# Fitting a helical minibinder to Rpo11

The site on Rpo11, a DNA-directed RNA polymerase subunit from Thermoplasmata, is a largely nonpolar groove with charged and polar edges. A binder has to cover aliphatic and aromatic side chains, contributed by both helices and strands, while leaving the nearby lysines, glutamate and amides with either water or a partner.

Target sequence: MQITVVNENEDTVRLSLKDVNTTVIEAIIDGLNKDANVVYARYIVDHPDLTDPMLEIKMAKGSYKDALLKASKAFEEYFKSVQTA

Starting binder, 92 residues: GNVFEFDFPSPKEALRFFRDLILALGGPDPKNADKYSDKEIENLIRSRFREVTGEKDVEVEFDQKAGSIRITSDSEAVELLIILAILLQALQ

Structure prediction before any mutation:
Amino acid sequence: MQITVVNENEDTVRLSLKDVNTTVIEAIIDGLNKDANVVYARYIVDHPDLTDPMLEIKMAKGSYKDALLKASKAFEEYFKSVQTA
Amino acid sequence: GNVFEFDFPSPKEALRFFRDLILALGGPDPKNADKYSDKEIENLIRSRFREVTGEKDVEVEFDQKAGSIRITSDSEAVELLIILAILLQALQ
């Protein structure tokens, strides 16, 4: 799998997703969209036969790296919570 | 199980992925990552995966000099955390 930045500006980043598990990316997108500082995170497919899918993140406030770290923390807490069930 | 293999252009980039993986696993930033042996890195990654996901069978191979990492697991939680680490590294 390979993930690369395609375009980046002050509040928005777009990443190309080569051979990345779609179910996992959709879960990450759902986690990102729970953050009040994220305007949106979305999965983009322009030409499924010719181009790789993309992840786009737009921030209302703060950095998209901080949003990813916050989502990562939420997933950690979720995974830990299900270990004891 | 699923095998996640990464070859980096340099030991520095492999160590940066190690850092991003530990951060994705909720661990503290491993300062002075170049001072860790390959076995110490493998053990830390495996331990963090076990702590976060409960998975006891995550295989980790780390070769600093070759700039390569191999992680083997059937767990979707492990896969999610690996993808988060790659996203963090790509945004560096």

All the structures and binding effects here are a prediction model's plausible guesses, not measurements.

The starting binder lays its third helix along the groove, with L80, I83, L84 and L87 gathered around target I28. Its second helix runs along one edge, where R48 and E51 form salt bridges with target E76 and K80, respectively. Every edit is to the binder, and each design is made from, and compared with, the best design so far.

## The third helix and its tail

The first design combines F4Y, T72I and I83T, and predicted binding is improved. On the binder's first strand, Y4 rests against target M1 just as the phenylalanine does. Position 72, on the third strand, has no steady contact with the target before or after. In the third helix, T83 keeps the isoleucine's contacts with target M1, V24 and I28 but gives up V20.

Threonine is branched like isoleucine but smaller and more polar, which may suit a spot beside the target's loops. Still, the contacts show no clear gain, and no single edit can take the credit. All three are carried forward.

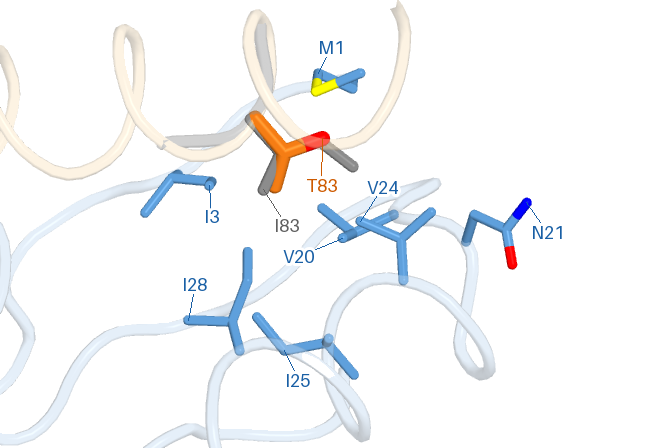
Binder edit I83T, with the old side chain in gray, the new one in orange, and target residues including M1, V20, V24 and I28 in blue. Dashes in these pictures mark polar contacts in a single prediction; the text counts only contacts that most of the models share.

With T83W, computed binding goes down sharply. The tryptophan reaches target I3 and V20 as well as M1 and V24, but loses I28. Farther along the helix, binder L88 lets go of target K65, and binder L91 leaves target V13 and L68. The likely reading is that the indole is too bulky here and lifts the end of the helix out of its seat. T83 stays.

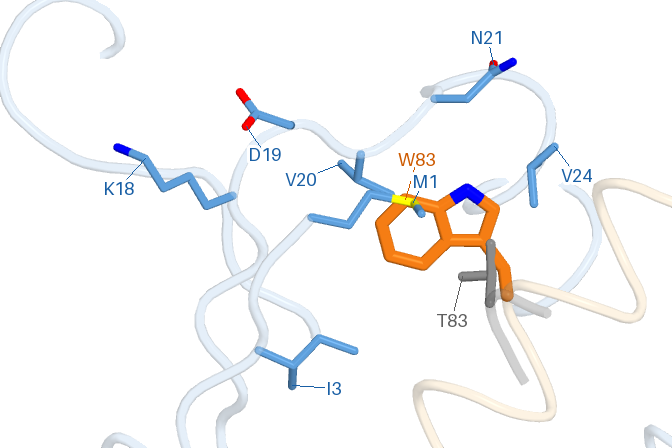
Binder edit T83W, shown with target residues including M1, I3, V20 and V24.

Next door, L84Y is expected to hurt a great deal. The leucine sits against target I28 and S72, and the tyrosine keeps both while adding L68 and A71. Elsewhere, however, binder V52 and L80 both come off target F79, and binder E51 loses its backbone hydrogen bond with target Q83. The larger ring probably acts as a wedge, gaining neighbors locally while opening that end of the interface. The leucine is retained.

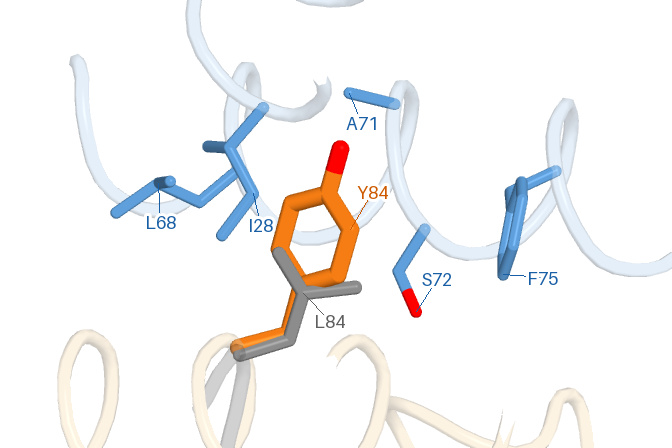
Binder edit L84Y among target I28, L68, A71, S72 and F75.

At the binder's C-terminus, Q92L reduces predicted binding. In the best design so far, the glutamine only grazes target K65, whereas the leucine lies against it. A leucine can cover the carbon chain of a lysine but offers nothing to its charged tip, so a polar residue may be more comfortable at this chain end. The edit is dropped.

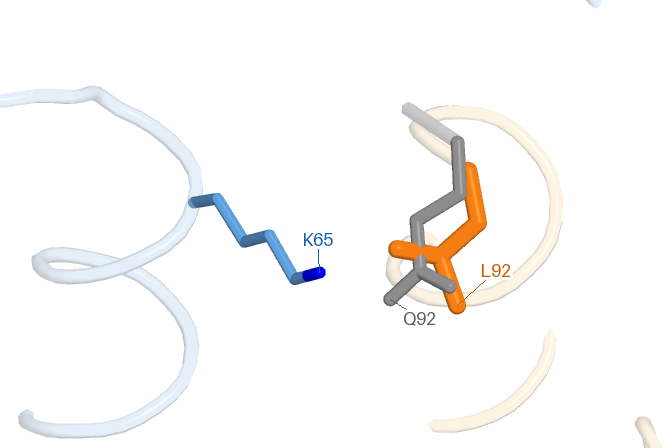
Binder edit Q92L beside target K65.

Back within the third helix, I86A raises computed binding. Both isoleucine and alanine touch target I3, so the contact survives with just a methyl group. The contacts alone do not explain the gain. Alanine favors a helix more than a beta-branched residue does, and it may also sit more easily against the target's strand. A86 becomes part of the best design so far.

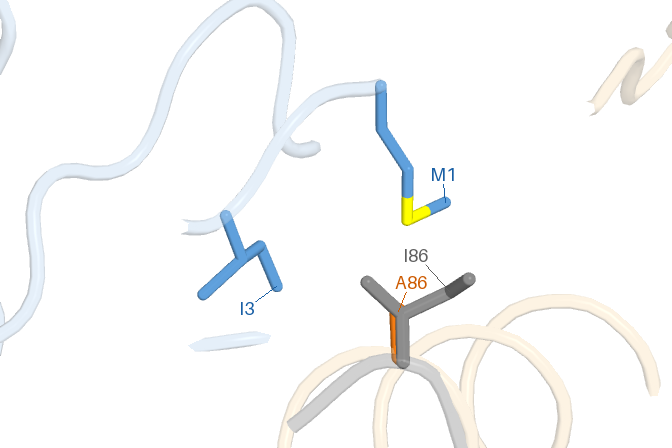
Binder edit I86A next to target M1 and I3.

## The groove and its rims

A design carrying G26R, L80V and L88D has greatly reduced predicted binding. The loop glycine at 26 only brushes target E76, while the arginine lies against target K80, bringing like charges together. In the third helix, V80 holds target V24, F75 and F79 but no longer reaches I28. D88 trades the leucine's packing against target K65, L68 and L69 for glancing contact with L69 and S72.

The binder also shifts, gaining contacts that include a backbone hydrogen bond between its E5 and target M1, while the salt bridges of its R48 and E51 break. Putting a carboxylate where a leucine meets other leucines is plausibly costly, but repulsion and lost packing could each contribute. None of the three edits is kept.

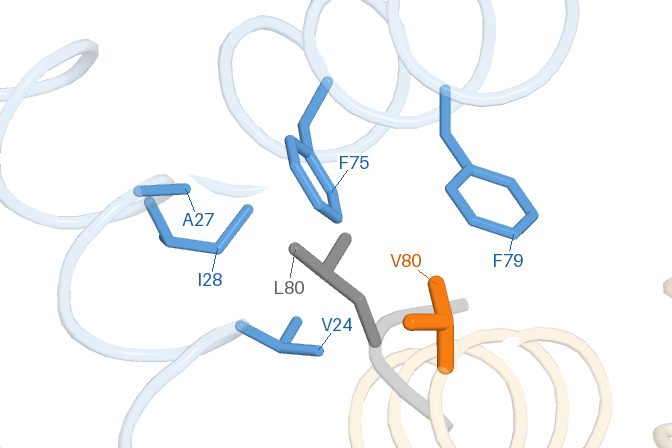
Binder edit L80V with target V24, A27, I28, F75 and F79.

Together, E79L, L87F and Q92W are expected to hurt. Near the start of the third helix, L79 stays against target N21 and V24 but cannot make the glutamate's hydrogen bond to N21. Deep in the groove, F87 keeps target I3, I28, L55 and L68 and adds L15, L17 and I25. At the tail, W92 lies more fully against target K65 than the glutamine does.

Against these gains, binder R48 loses its salt bridge to target E76, binder L80 leaves target I28, and binder L88 leaves target K65. The added bulk may disturb the seating of the helix, although the effects cannot be separated. The best design so far is unchanged.

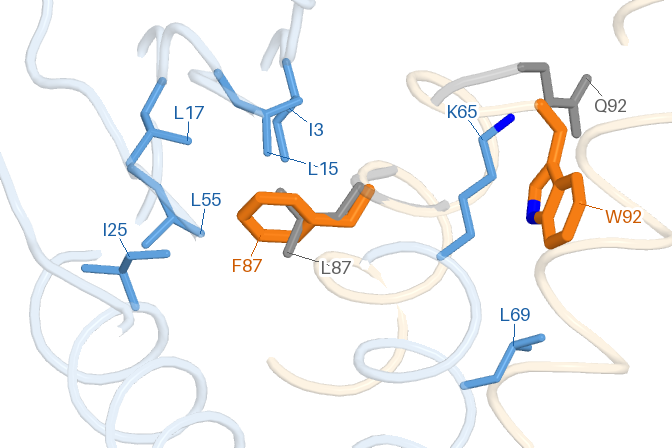
Binder edits L87F and Q92W, with target residues including I3, L15, L17, I25, L55 and K65.

## Around the target's C-terminal helix and V24

G54Y, in the loop after the binder's second helix, lowers computed binding. The glycine scarcely meets target Q83, and the tyrosine makes fuller contact with it. But binder E51 loses both its salt bridge to target K80 and its backbone hydrogen bond with Q83, and binder V52 comes away from target F79. Glycine may allow a turn that holds those neighbors in place, or the ring may simply crowd them. G54 remains.

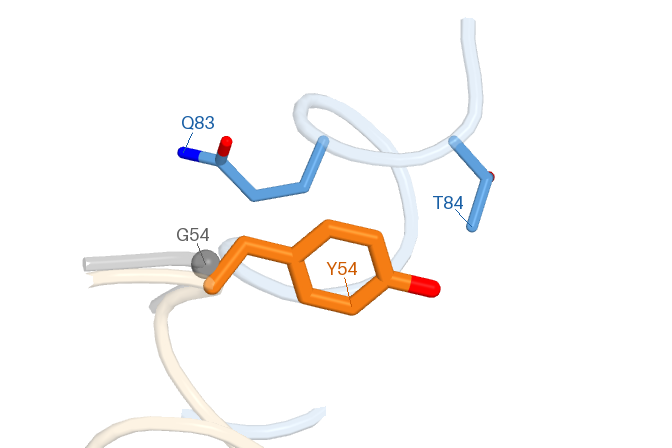
Binder edit G54Y near target Q83 and T84.

Predicted binding is essentially unchanged by E76M, at the start of the binder's third helix. The glutamate makes only slight contact with target V24, while the methionine settles against it. A little extra nonpolar contact at the periphery seems to be worth little, and the edit is not adopted.

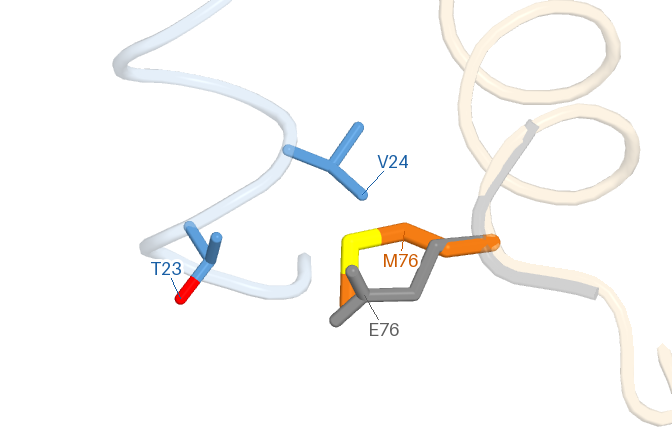
Binder edit E76M alongside target T23 and V24.

When I41V, V52A and E76V are made together, computed binding goes down. Position 41, in the second helix, has no steady target contact with either side chain, and binder V76 merely skims target V24, as the glutamate does. The visible change is at 52, also in the second helix. Alanine still touches target E76, but loses the valine's contact with target F79 and its backbone hydrogen bond with Q83. Binder E51 loses its own backbone hydrogen bond with Q83 too. That makes V52A the likeliest cause, though it is not tested alone, and the whole set is discarded.

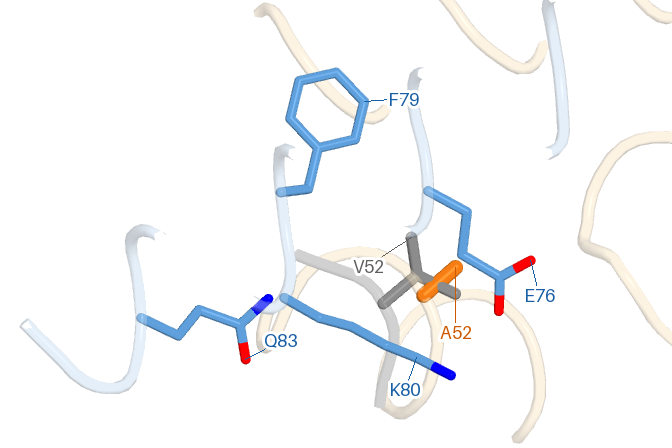
Binder edit V52A facing target E76, F79, K80 and Q83.

L81F, in the third helix, is expected to help. The leucine touches only target F79, whereas the phenylalanine meets both F75 and F79. Binder V52 gives up its contact with F79, apparently an affordable trade. Aromatic rings pack well against one another, and this position seems to have room for a ring that extends the target's phenylalanine pair into a cluster across the interface. F81 is carried forward.

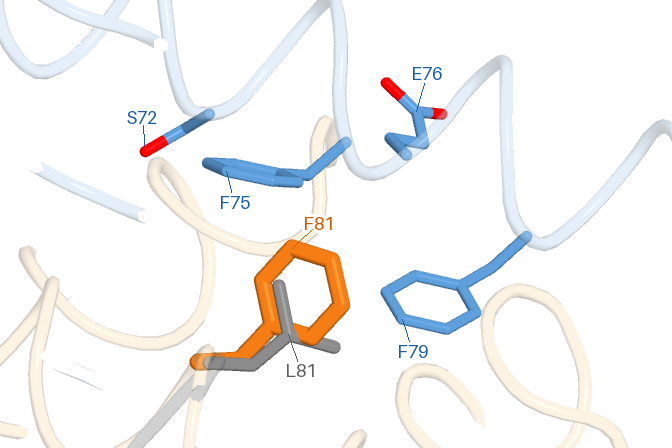
Binder edit L81F with target S72, F75, E76 and F79.

## The outer surface and the edge near target N21

P9K, in the loop after the binder's first strand, leaves computed binding about where it is. Neither proline nor lysine has steady contact with the target, so the added charge and backbone freedom presumably matter little to the interface. The proline stays.

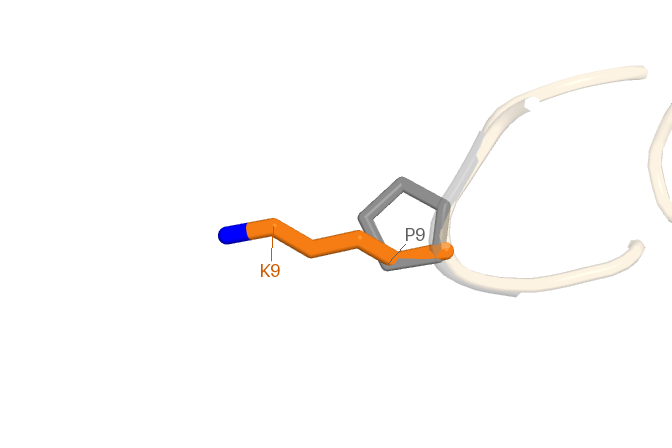
Binder edit P9K, with no target residue close enough to be drawn.

E76M comes up again, now with F81 present, and predicted binding is about the same. The glutamate lightly brushes target N21 and V24, and this time the methionine rests on T23. Meanwhile binder L80 loses contact with target I28 and F79. That methionine finds different partners in the two designs suggests there is no defined pocket for it. The binder keeps its glutamate.

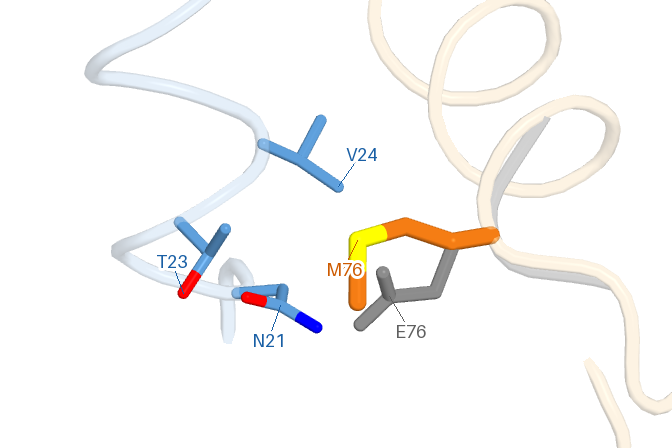
Binder edit E76M near target N21, T23 and V24.

In the loop leading into the third helix, D74N is expected neither to help nor to hurt. It removes a charge while preserving shape, and neither side chain steadily engages the target. Binder L80 loses its contact with target F79, without evident cost. The edit is not kept.

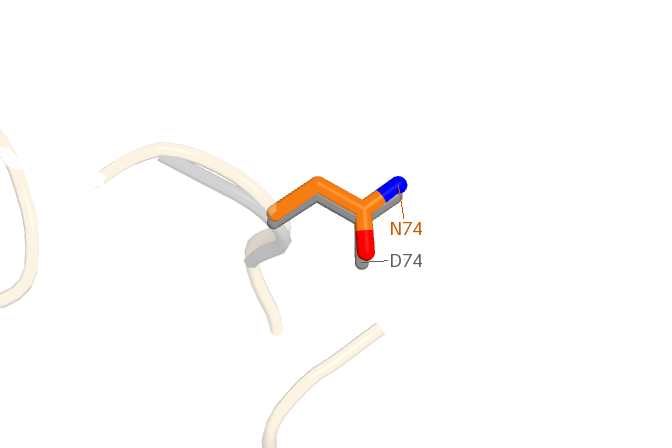
Binder edit D74N, with no target residue near enough to appear.

Computed binding holds about level with E79Q. The glutamine, in the third helix, still lies against target N21 and V24, but the glutamate's hydrogen bond to N21 is gone, and binder L80 slips off target I28 and F79. The hydrogen bond appears dispensable, perhaps because water competes well for it at this edge. The best design so far retains E79.

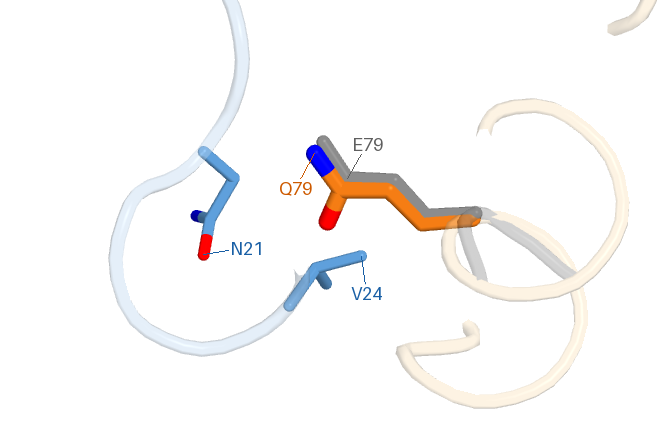
Binder edit E79Q beside target N21 and V24.

G67K, on the binder's third strand, makes no appreciable difference to predicted binding. Neither residue has a steady target contact, and the lysine can presumably extend into solvent. The glycine is left in place.

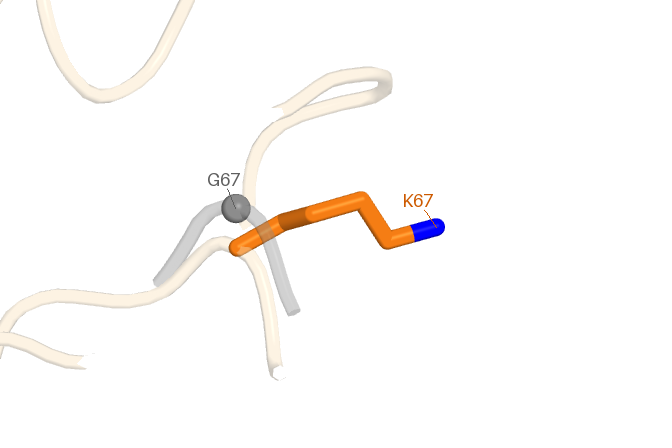
Binder edit G67K, with no target residue within drawing range.

## The whole interface

The best design overall carries F4Y, T72I, L81F, I83T and I86A. Its predicted binding is greatly improved over the start, and its interface is modelled with confidence.

Final sequence: GNVYEFDFPSPKEALRFFRDLILALGGPDPKNADKYSDKEIENLIRSRFREVTGEKDVEVEFDQKAGSIRIISDSEAVELFITLAALLQALQ

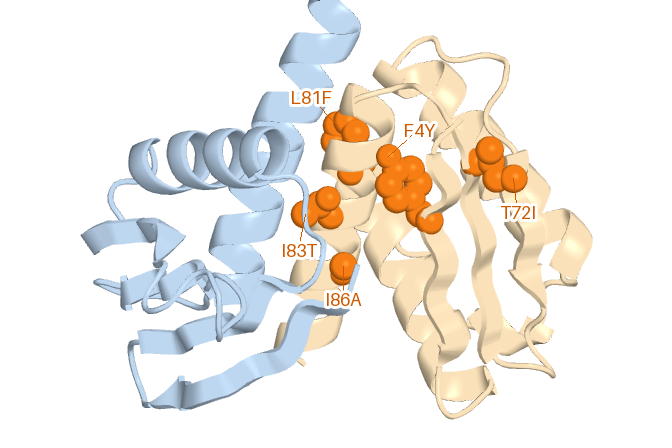
The final complex, with the target in pale blue, the binder in pale orange, and the side chains that differ from the start as orange spheres.

The predictions favor a helix that sits evenly along the whole groove. Binder leucines 80, 84, 87, 88 and 91 form its nonpolar face, running from target V24 and F79, past I28 and L68, to V13 and Y64. Beside them, the favored residues are a phenylalanine at binder position 81, against target F75 and F79, and an alanine at 86, against target I3. Binder position 83 does best with a compact side chain, although the support for threonine itself comes only from a combined edit.

Along the rim, the favored designs keep binder R48 and E51 paired with target E76 and K80, a valine at binder position 52, a glycine at 54 and a polar glutamine at the tail. Single edits at binder positions 76 and 79, or away from the interface, are computed to matter little.

The predictions argue against large rings at binder positions 83, 84 and 54 and, less certainly, against an acid at 88 or a positive charge beside target K80. On this target, added bulk is expected to help at the phenylalanine pair, while elsewhere it often gains local contacts at the expense of others along the interface.